# Point mutations in a minibinder against FliT

The target is the flagellar protein FliT.

Target sequence: MSEGAFADWLAVLTLAQQAHEAVSQADWDTFLQLEDQYFSALAATQARPVNIASLDADRHEAFTQLVQQVIDLHQETALLAEGYRNQLADELALTSNQGRLLKLYK

Starting minibinder sequence: MSRKLTDENREKFIEIIKKIAGDDEEMEKKALEALEKMNGMFAFPLLNFFAQFDLDDPEDRKEAYERLDNILKKFIAEQ

This is the structural model for those sequences.
């Protein structure tokens, strides 16, 4: 069993945590940078798949919990991003701040 | 802007979903409808996770089914 496969998923988790923090701070420039790095890290997990059947029970559980953490974190990040987008749309209807909206959607 | 899966990865995920669902047409339909709504930041780790199961092994397929069902319930509840 390769410990490197967990290292790849740990890198994905770290980037997911950083992306979540960026969205929480409304730091969209950082979020967009992290998105590219996140997809690159996921390509590594695709290129070096873990053989789940070869893991002992403790490692199998640890791996699935790690992946579940990544999944749960991005669900939360998506909800925060959607909430911000809806809030900005409401503010645009009141303030007509089109320049700011275009910058955020880039 | 949310990045989408490549066409190749989308097709791979669709095939994995069909293998996991087997004869469960309701599960397959819900999973494919959910996949169409998912952004790539969410869909890509799911694809890479489920691709690691040996879906010809009944024990792996059973685990994959339970985890996919669980993920779908959470995703649908948040829509």
């Amino acid at each position: 069993m390769s410990e490197g496969a967990f290292a790849d998923w740990l890198a994905v988790l770290t980037l997911a945590q950083q992306a979540h923090e960026a969205v929480s701070q409304a730091d969209w420039d950082t979020f967009l940078q992290l998105e590219d790095q996140y997809f690159s890290a996921l390509a590594a997990t695709q290129a070096r798949p873990v053989n789940i059947a070869s893991l002992d029970a403790d490692r199998h559980e640890a791996f699935t919990q790690l992946v579940q953490q990544v999944i749960d974190l991005h669900q939360e990040t998506a909800l925060l991003a959607e909430g911000y987008r809806n809030q900005l749309a409401d503010e645009l209807a009141l303030t007509s701040n089109q320049g700011r909206l275009l910058k955020l959607y880039k | 802007m949310s990045r989408k899966l490549t066409d190749e990865n989308r097709e791979k995920f669709i095939e994995i979903i069909k293998k996991i669902a087997g004869d469960d047409e309701e599960m397959e339909k819900k999973a494919l409808e959910a996949l169409e709504k998912m952004n790539g930041m969410f869909a890509f780790p799911l694809l890479n996770f489920f691709a690691q199961f040996d879906l010809d092994d009944p024990e792996d397929r059973k685990e994959a089914y339970e985890r996919l069902d669980n993920i779908l319930k959470k995703f649908i509840a948040e829509q």

Every structure and binding outcome described here is predicted, and none is measured.

## Binder helices 3 and 1

The first variant carries M41V, in helix 3 of the binder. In the parent, here the starting design, M41 lies against target F31, E35, Y38, F39 and H74 and makes a backbone hydrogen bond to Y38. For binding to the target, the mutation is predicted to be harmful. The variant has no reliably modelled pose, so its contacts are unknown, but a short, branched valine probably cannot span the surface that methionine covers.

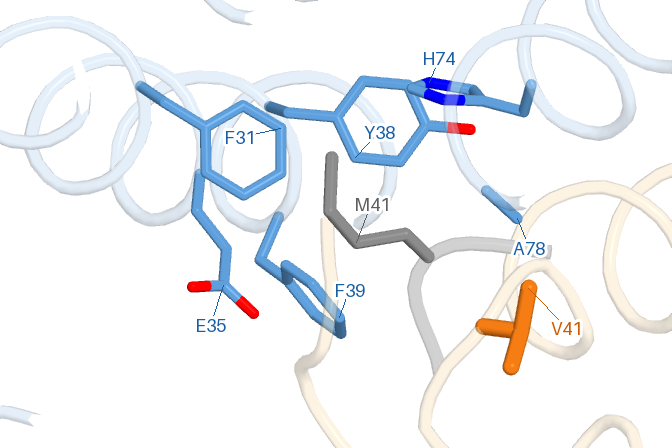
M41V laid onto the parent's pose near target F31, E35, Y38, F39 and H74, with the old side chain gray, the new one orange and target residues blue. The close-ups each come from a single predicted structure, whose polar contacts are dashed; the description keeps to bonds found in a majority of the models.

In helix 1, N9E replaces an asparagine that hydrogen bonds to target Q46. The prediction marks this variant as a far worse binder, and it cannot be placed on FliT with confidence. Glutamate is longer, charged and unable to donate a hydrogen bond from its side chain, any of which could spoil the pairing with Q46.

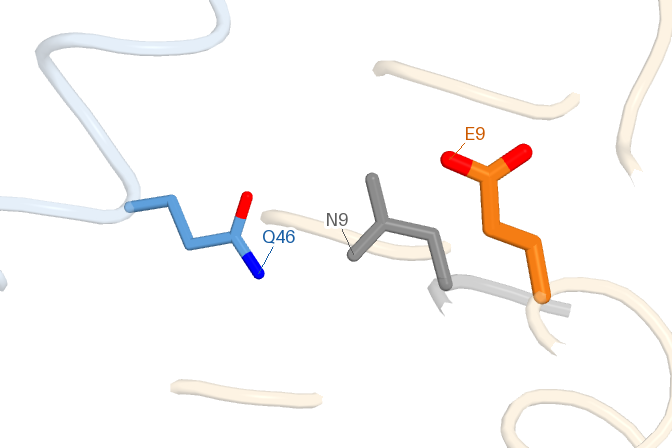
N9E beside target Q46.

K12G removes a side chain one turn further along helix 1, where lysine only grazes target Q46. Against the parent, the mutation is predicted to leave a much poorer binder. No dependable pose emerges, and so slight a contact does not explain the loss. Lysine may matter through its charge or its support of the helix, and glycine supplies neither.

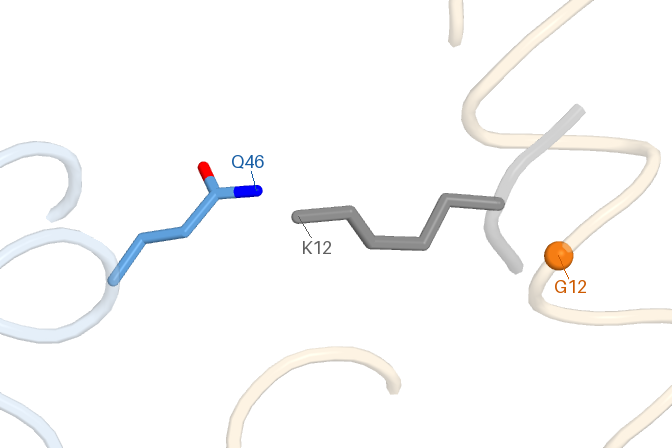
K12G with target Q46.

## Polar contacts and the face of helix 3

K74N changes a lysine in binder helix 4 that forms a salt bridge with target D72. Owing to this mutation, the modelled complex weakens. The new contacts are uncertain, but asparagine is uncharged and may be too short to reach this stretch of the target.

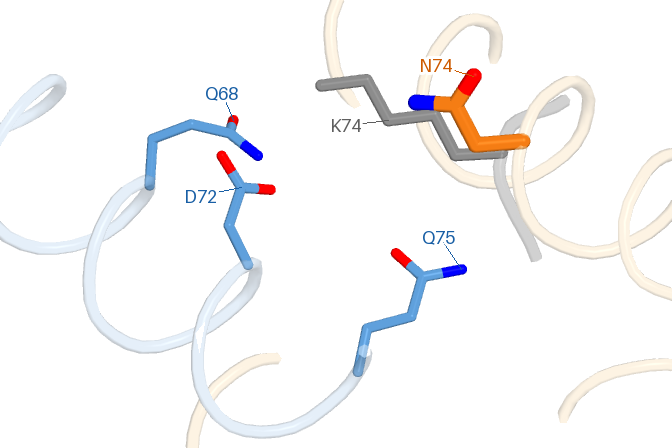
K74N near target Q68, D72 and Q75.

K12E returns to the binder lysine at the fringe of target Q46 and reverses its charge. Predicted affinity for the target is far lower than the parent's, again without a settled pose. Glutamate suits a helix much better than glycine does, so the two results together suggest that lysine's positive charge or long side chain matters, perhaps within the binder itself.

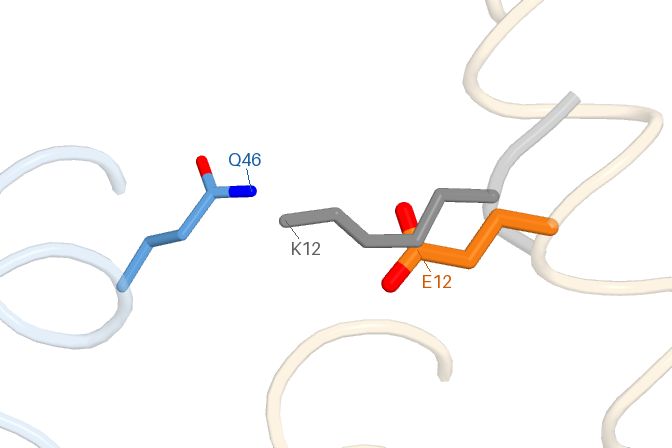
K12E beside target Q46.

M41E places an acid where the binder's methionine meets target F31, E35, Y38, F39 and H74. On the prediction, I would call it a loss for binding. No pose is trustworthy, but a carboxylate would probably be costly to bury among aromatic rings and beside target E35. Taken with M41V, this suggests that the site favors both length and nonpolar character.

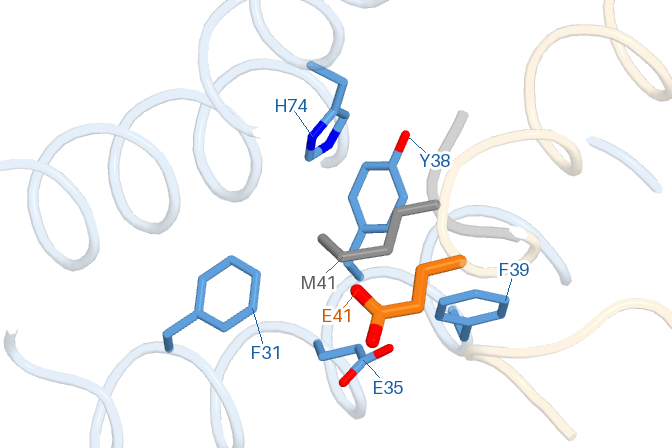
M41E laid onto the parent's pose among target F31, E35, Y38, F39 and H74.

N48H alters a helix 3 asparagine that rests on target W9 and Q46 while hydrogen bonding to T45 and the backbone of L42. For binding, the change is predicted to be very harmful. Its contacts cannot be assigned, though the larger histidine ring is unlikely to reproduce the amide's hydrogen bonds in the same space.

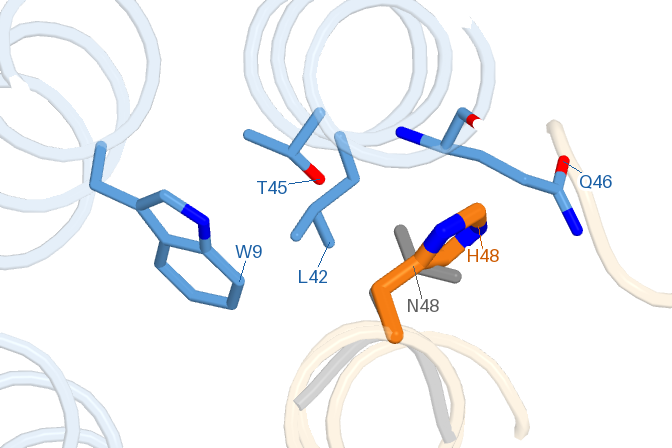
N48H laid onto the parent's pose, with target W9, L42, T45 and Q46.

In helix 4, E63Y replaces a glutamate that hydrogen bonds to target H60. The computed verdict is that this is probably a worse binder. Its position on the target is unresolved, and a plausible cause is that a bulky, neutral phenol substitutes poorly for a carboxylate as histidine's partner.

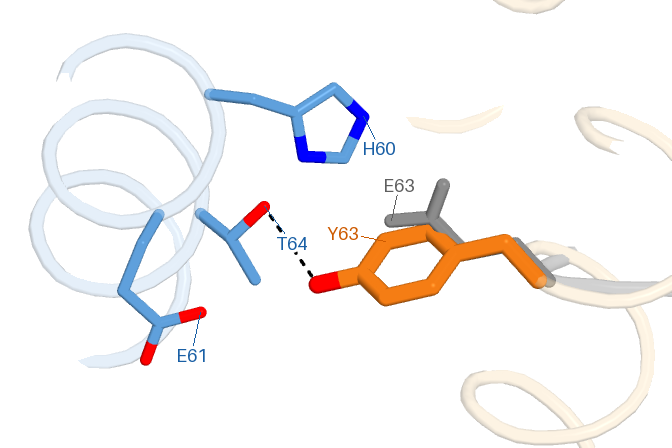
E63Y near target H60, E61 and T64.

L46K introduces a charge into helix 3, where leucine sits against target I71. Relative to the parent, it is expected to leave a far poorer binder. No convincing complex is modelled. Lysine probably disrupts the aliphatic contact, since its charged tip would have to give up water beside a residue that offers no polar partner.

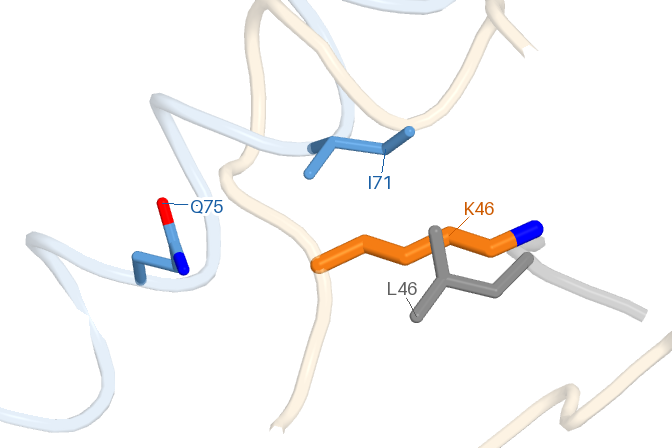
L46K laid onto the parent's pose beside target I71 and Q75.

L47Y enlarges the neighboring binder leucine, which makes only a glancing contact with target Q46. With this mutation, the predicted complex weakens greatly and has no well-defined pose. The interface contacts do not account for this, although tyrosine might disturb the packing of the binder's own helices. The starting design remains the parent.

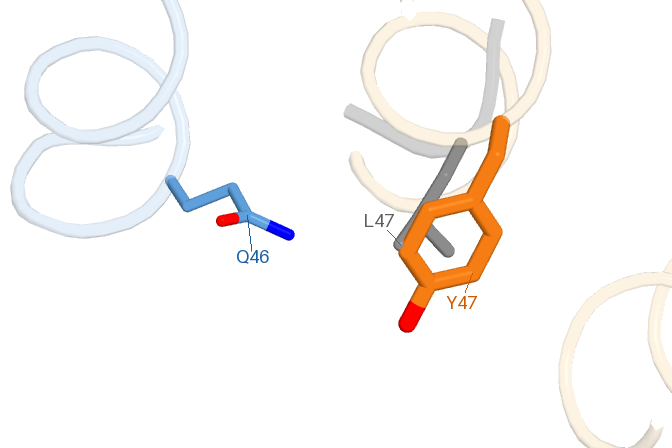
L47Y with target Q46.

## The end of helix 4 and the patch around target W9

E78N lies near the binder's C terminus, where glutamate leans on target L79. The variant's predicted affinity is higher than the parent's. Asparagine touches the same leucine, so the contacts offer no clear explanation. Removing a negative charge beside a nonpolar residue, on a target that is acidic overall, may help. E78N is carried forward in the new parent.

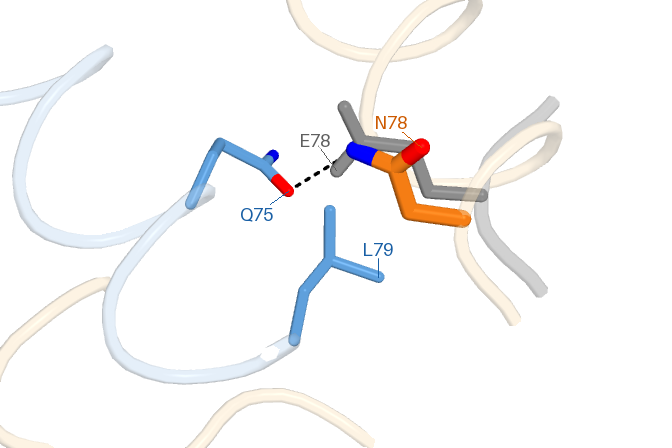
E78N near target Q75 and L79.

P45Y changes a helix 3 proline that, in this parent, nestles among target W9, Y38, L42 and V70. I would count it a heavy loss for predicted binding. The variant cannot be positioned reliably, and the likeliest reading is that a rigid ring with a polar tip does not fit this hydrophobic recess.

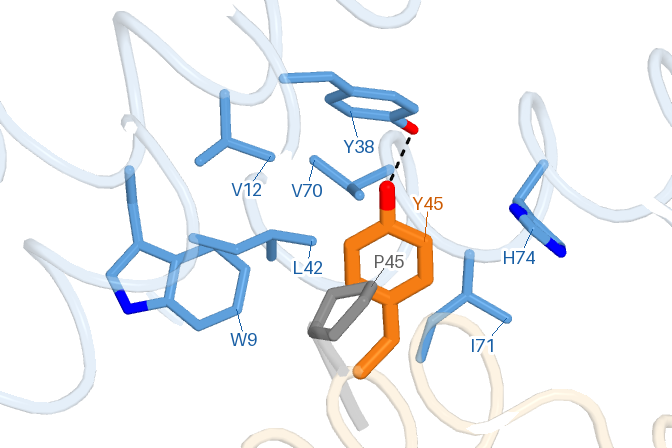
P45Y among target W9, Y38, L42, V70, I71 and H74.

I76F alters a helix 4 isoleucine that has no persistent contact with FliT. For binding to the target, the mutation is computed to be severely harmful. There is no secure pose and no lost contact to blame. The isoleucine may help pack the binder's fold, in which case a phenyl ring could displace the helices that meet the target.

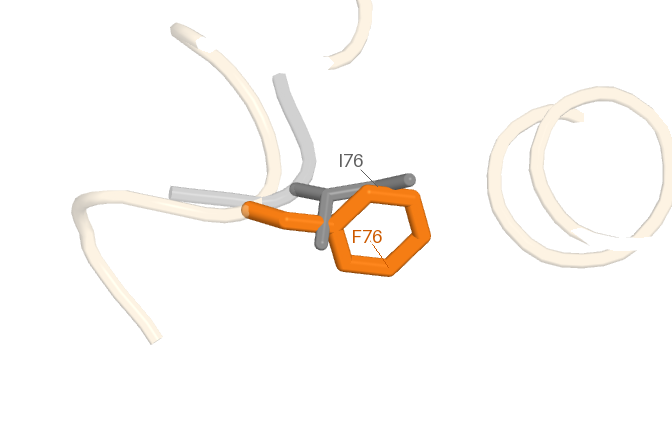
I76F, with no target residue close enough to be drawn.

## The target loop around V50

Q52I replaces a helix 3 glutamine that touches target P49, V50, I52 and F63 and hydrogen bonds to the backbone of V50. The prediction points to a worse binder, so the parent is retained. The pose shifts, and the new isoleucine meets target H60, F63 and T64. Binder F49 gains contact with target I71, and binder R67 a hydrogen bond to target Q68. However, the hydrogen bonds from binder R3 to target E35 and from binder N9 to target Q46 disappear, as does the contact of binder M41 with target F31. A branched, nonpolar side chain apparently suits the loop's exposed backbone poorly, with consequences across the interface.

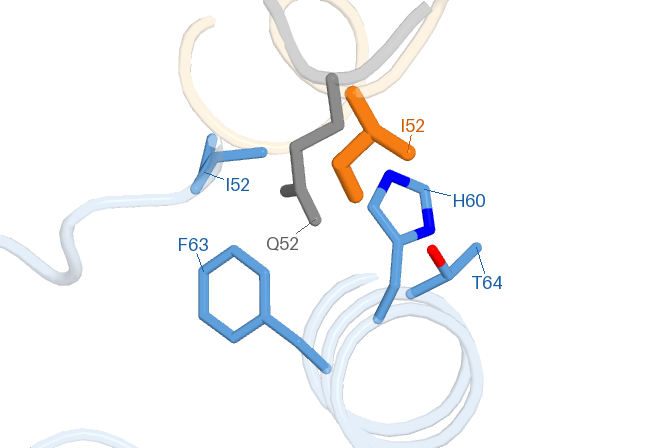
Q52I, with the parent laid onto the new pose, near target I52, H60, F63 and T64.

Q52S puts serine in place of the same glutamine, with its hydrogen bond to target V50 and its contacts with P49, I52 and F63. Against the parent, it is predicted to give a far better binder. Serine lies against target V50 and F63, and its backbone now hydrogen bonds to the backbone of target I52. A small polar residue probably lets the main chains approach more closely than either glutamine or isoleucine allows. Q52S joins E78N in the parent.

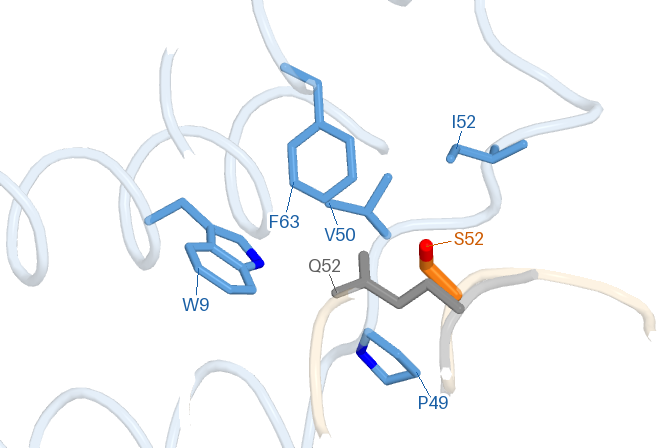
Q52S with target W9, P49, V50, I52 and F63.

## Along the target helix from V70 to L79

P45L revisits the binder proline surrounded by target W9, Y38, L42 and V70. Owing to this mutation, the modelled complex strengthens. Leucine keeps W9, L42 and V70, gives up Y38 and reaches target I71 and H74. Nearby, binder M41, F44 and F49 gain contacts with target L42, A43 and I71, respectively. In exchange, M41 loses target F31 and its backbone hydrogen bond to Y38, and binder S52 no longer packs against target V50. Leucine seems to fill the recess more fully than proline while avoiding the bulk of tyrosine, and it is carried forward.

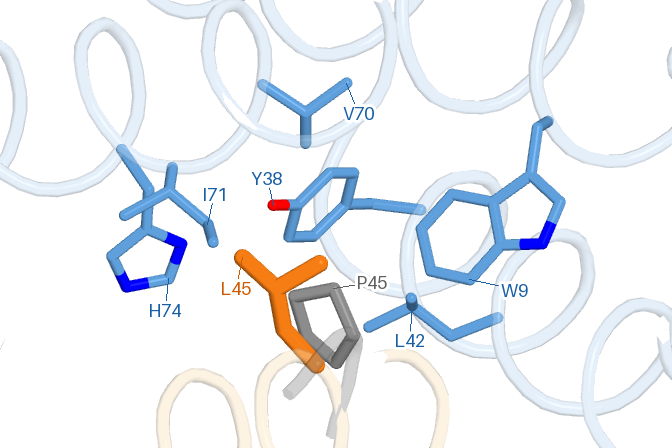
P45L among target W9, Y38, L42, V70, I71 and H74.

K74Y changes the helix 4 lysine, which in the current parent rests on target Q75 rather than pairing with D72. Predicted affinity is similar to the parent's, and the mutation is not kept. Tyrosine touches target Q75 and also L79, without evident benefit. Set beside K74N, this suggests that reach may matter more than charge, although the two variants have different parents.

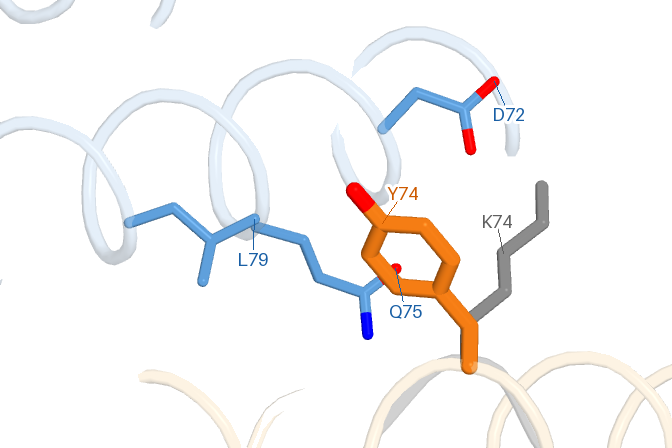
K74Y near target D72, Q75 and L79.

L45Y replaces the binder leucine that contacts target W9, L42, V70, I71 and H74. I would call it a large predicted loss for binding. As with P45Y, no credible pose is found, which supports the inference that this site has room for an aliphatic side chain but not for tyrosine.

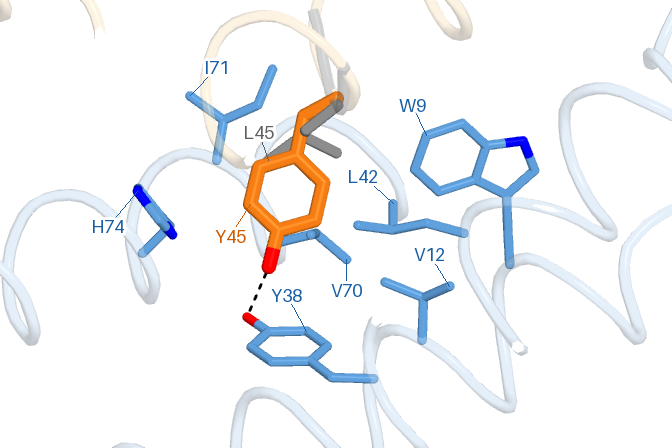
L45Y among target W9, V12, Y38, L42, V70, I71 and H74.

## The interface as a whole

The best design overall combines P45L, Q52S and E78N. It has a confidently modelled interface and is predicted to bind far better than the starting design.

Final sequence: MSRKLTDENREKFIEIIKKIAGDDEEMEKKALEALEKMNGMFAFLLLNFFASFDLDDPEDRKEAYERLDNILKKFIANQ

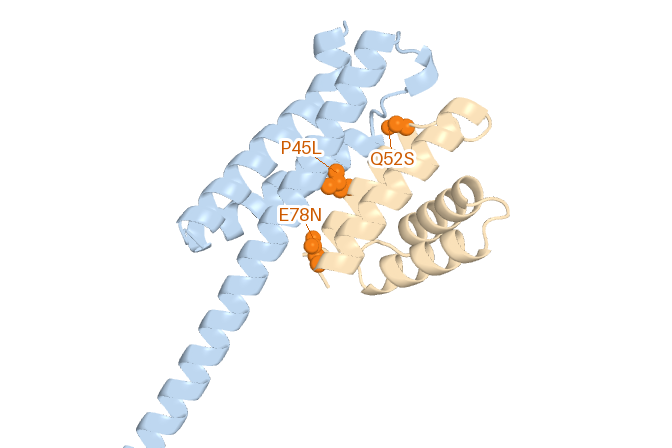
The whole final complex, with the target pale blue, the binder pale orange and the side chains that differ from the start as orange spheres.

The predictions favor an interface centered on a largely hydrophobic helix 3. Binder position 41 prefers a long, nonpolar side chain beside target Y38 and F39, position 45 a leucine in the recess by W9, L42 and V70, and position 46 an aliphatic partner for target I71. Binder F42, F44 and F49 extend this surface, though no variant tests them.

The favored polar residues appear to depend on close fit. They are asparagine at binder position 48 for target T45 and the L42 backbone, asparagine at 9 for target Q46, glutamate at 63 for target H60, and a small serine at 52 that permits backbone pairing with target I52. Near the end of helix 4, neutral asparagine is preferred to glutamate at 78, while 74 accepts lysine or tyrosine.

The predictions disfavor charges at binder positions 41 and 46, tyrosine at 45 or 63, histidine at 48, isoleucine at 52 and shorter side chains at 41 or 74. They also favor leaving binder K12, L47 and I76 alone: these residues make little or no contact with FliT, yet every replacement tried carries a large predicted cost.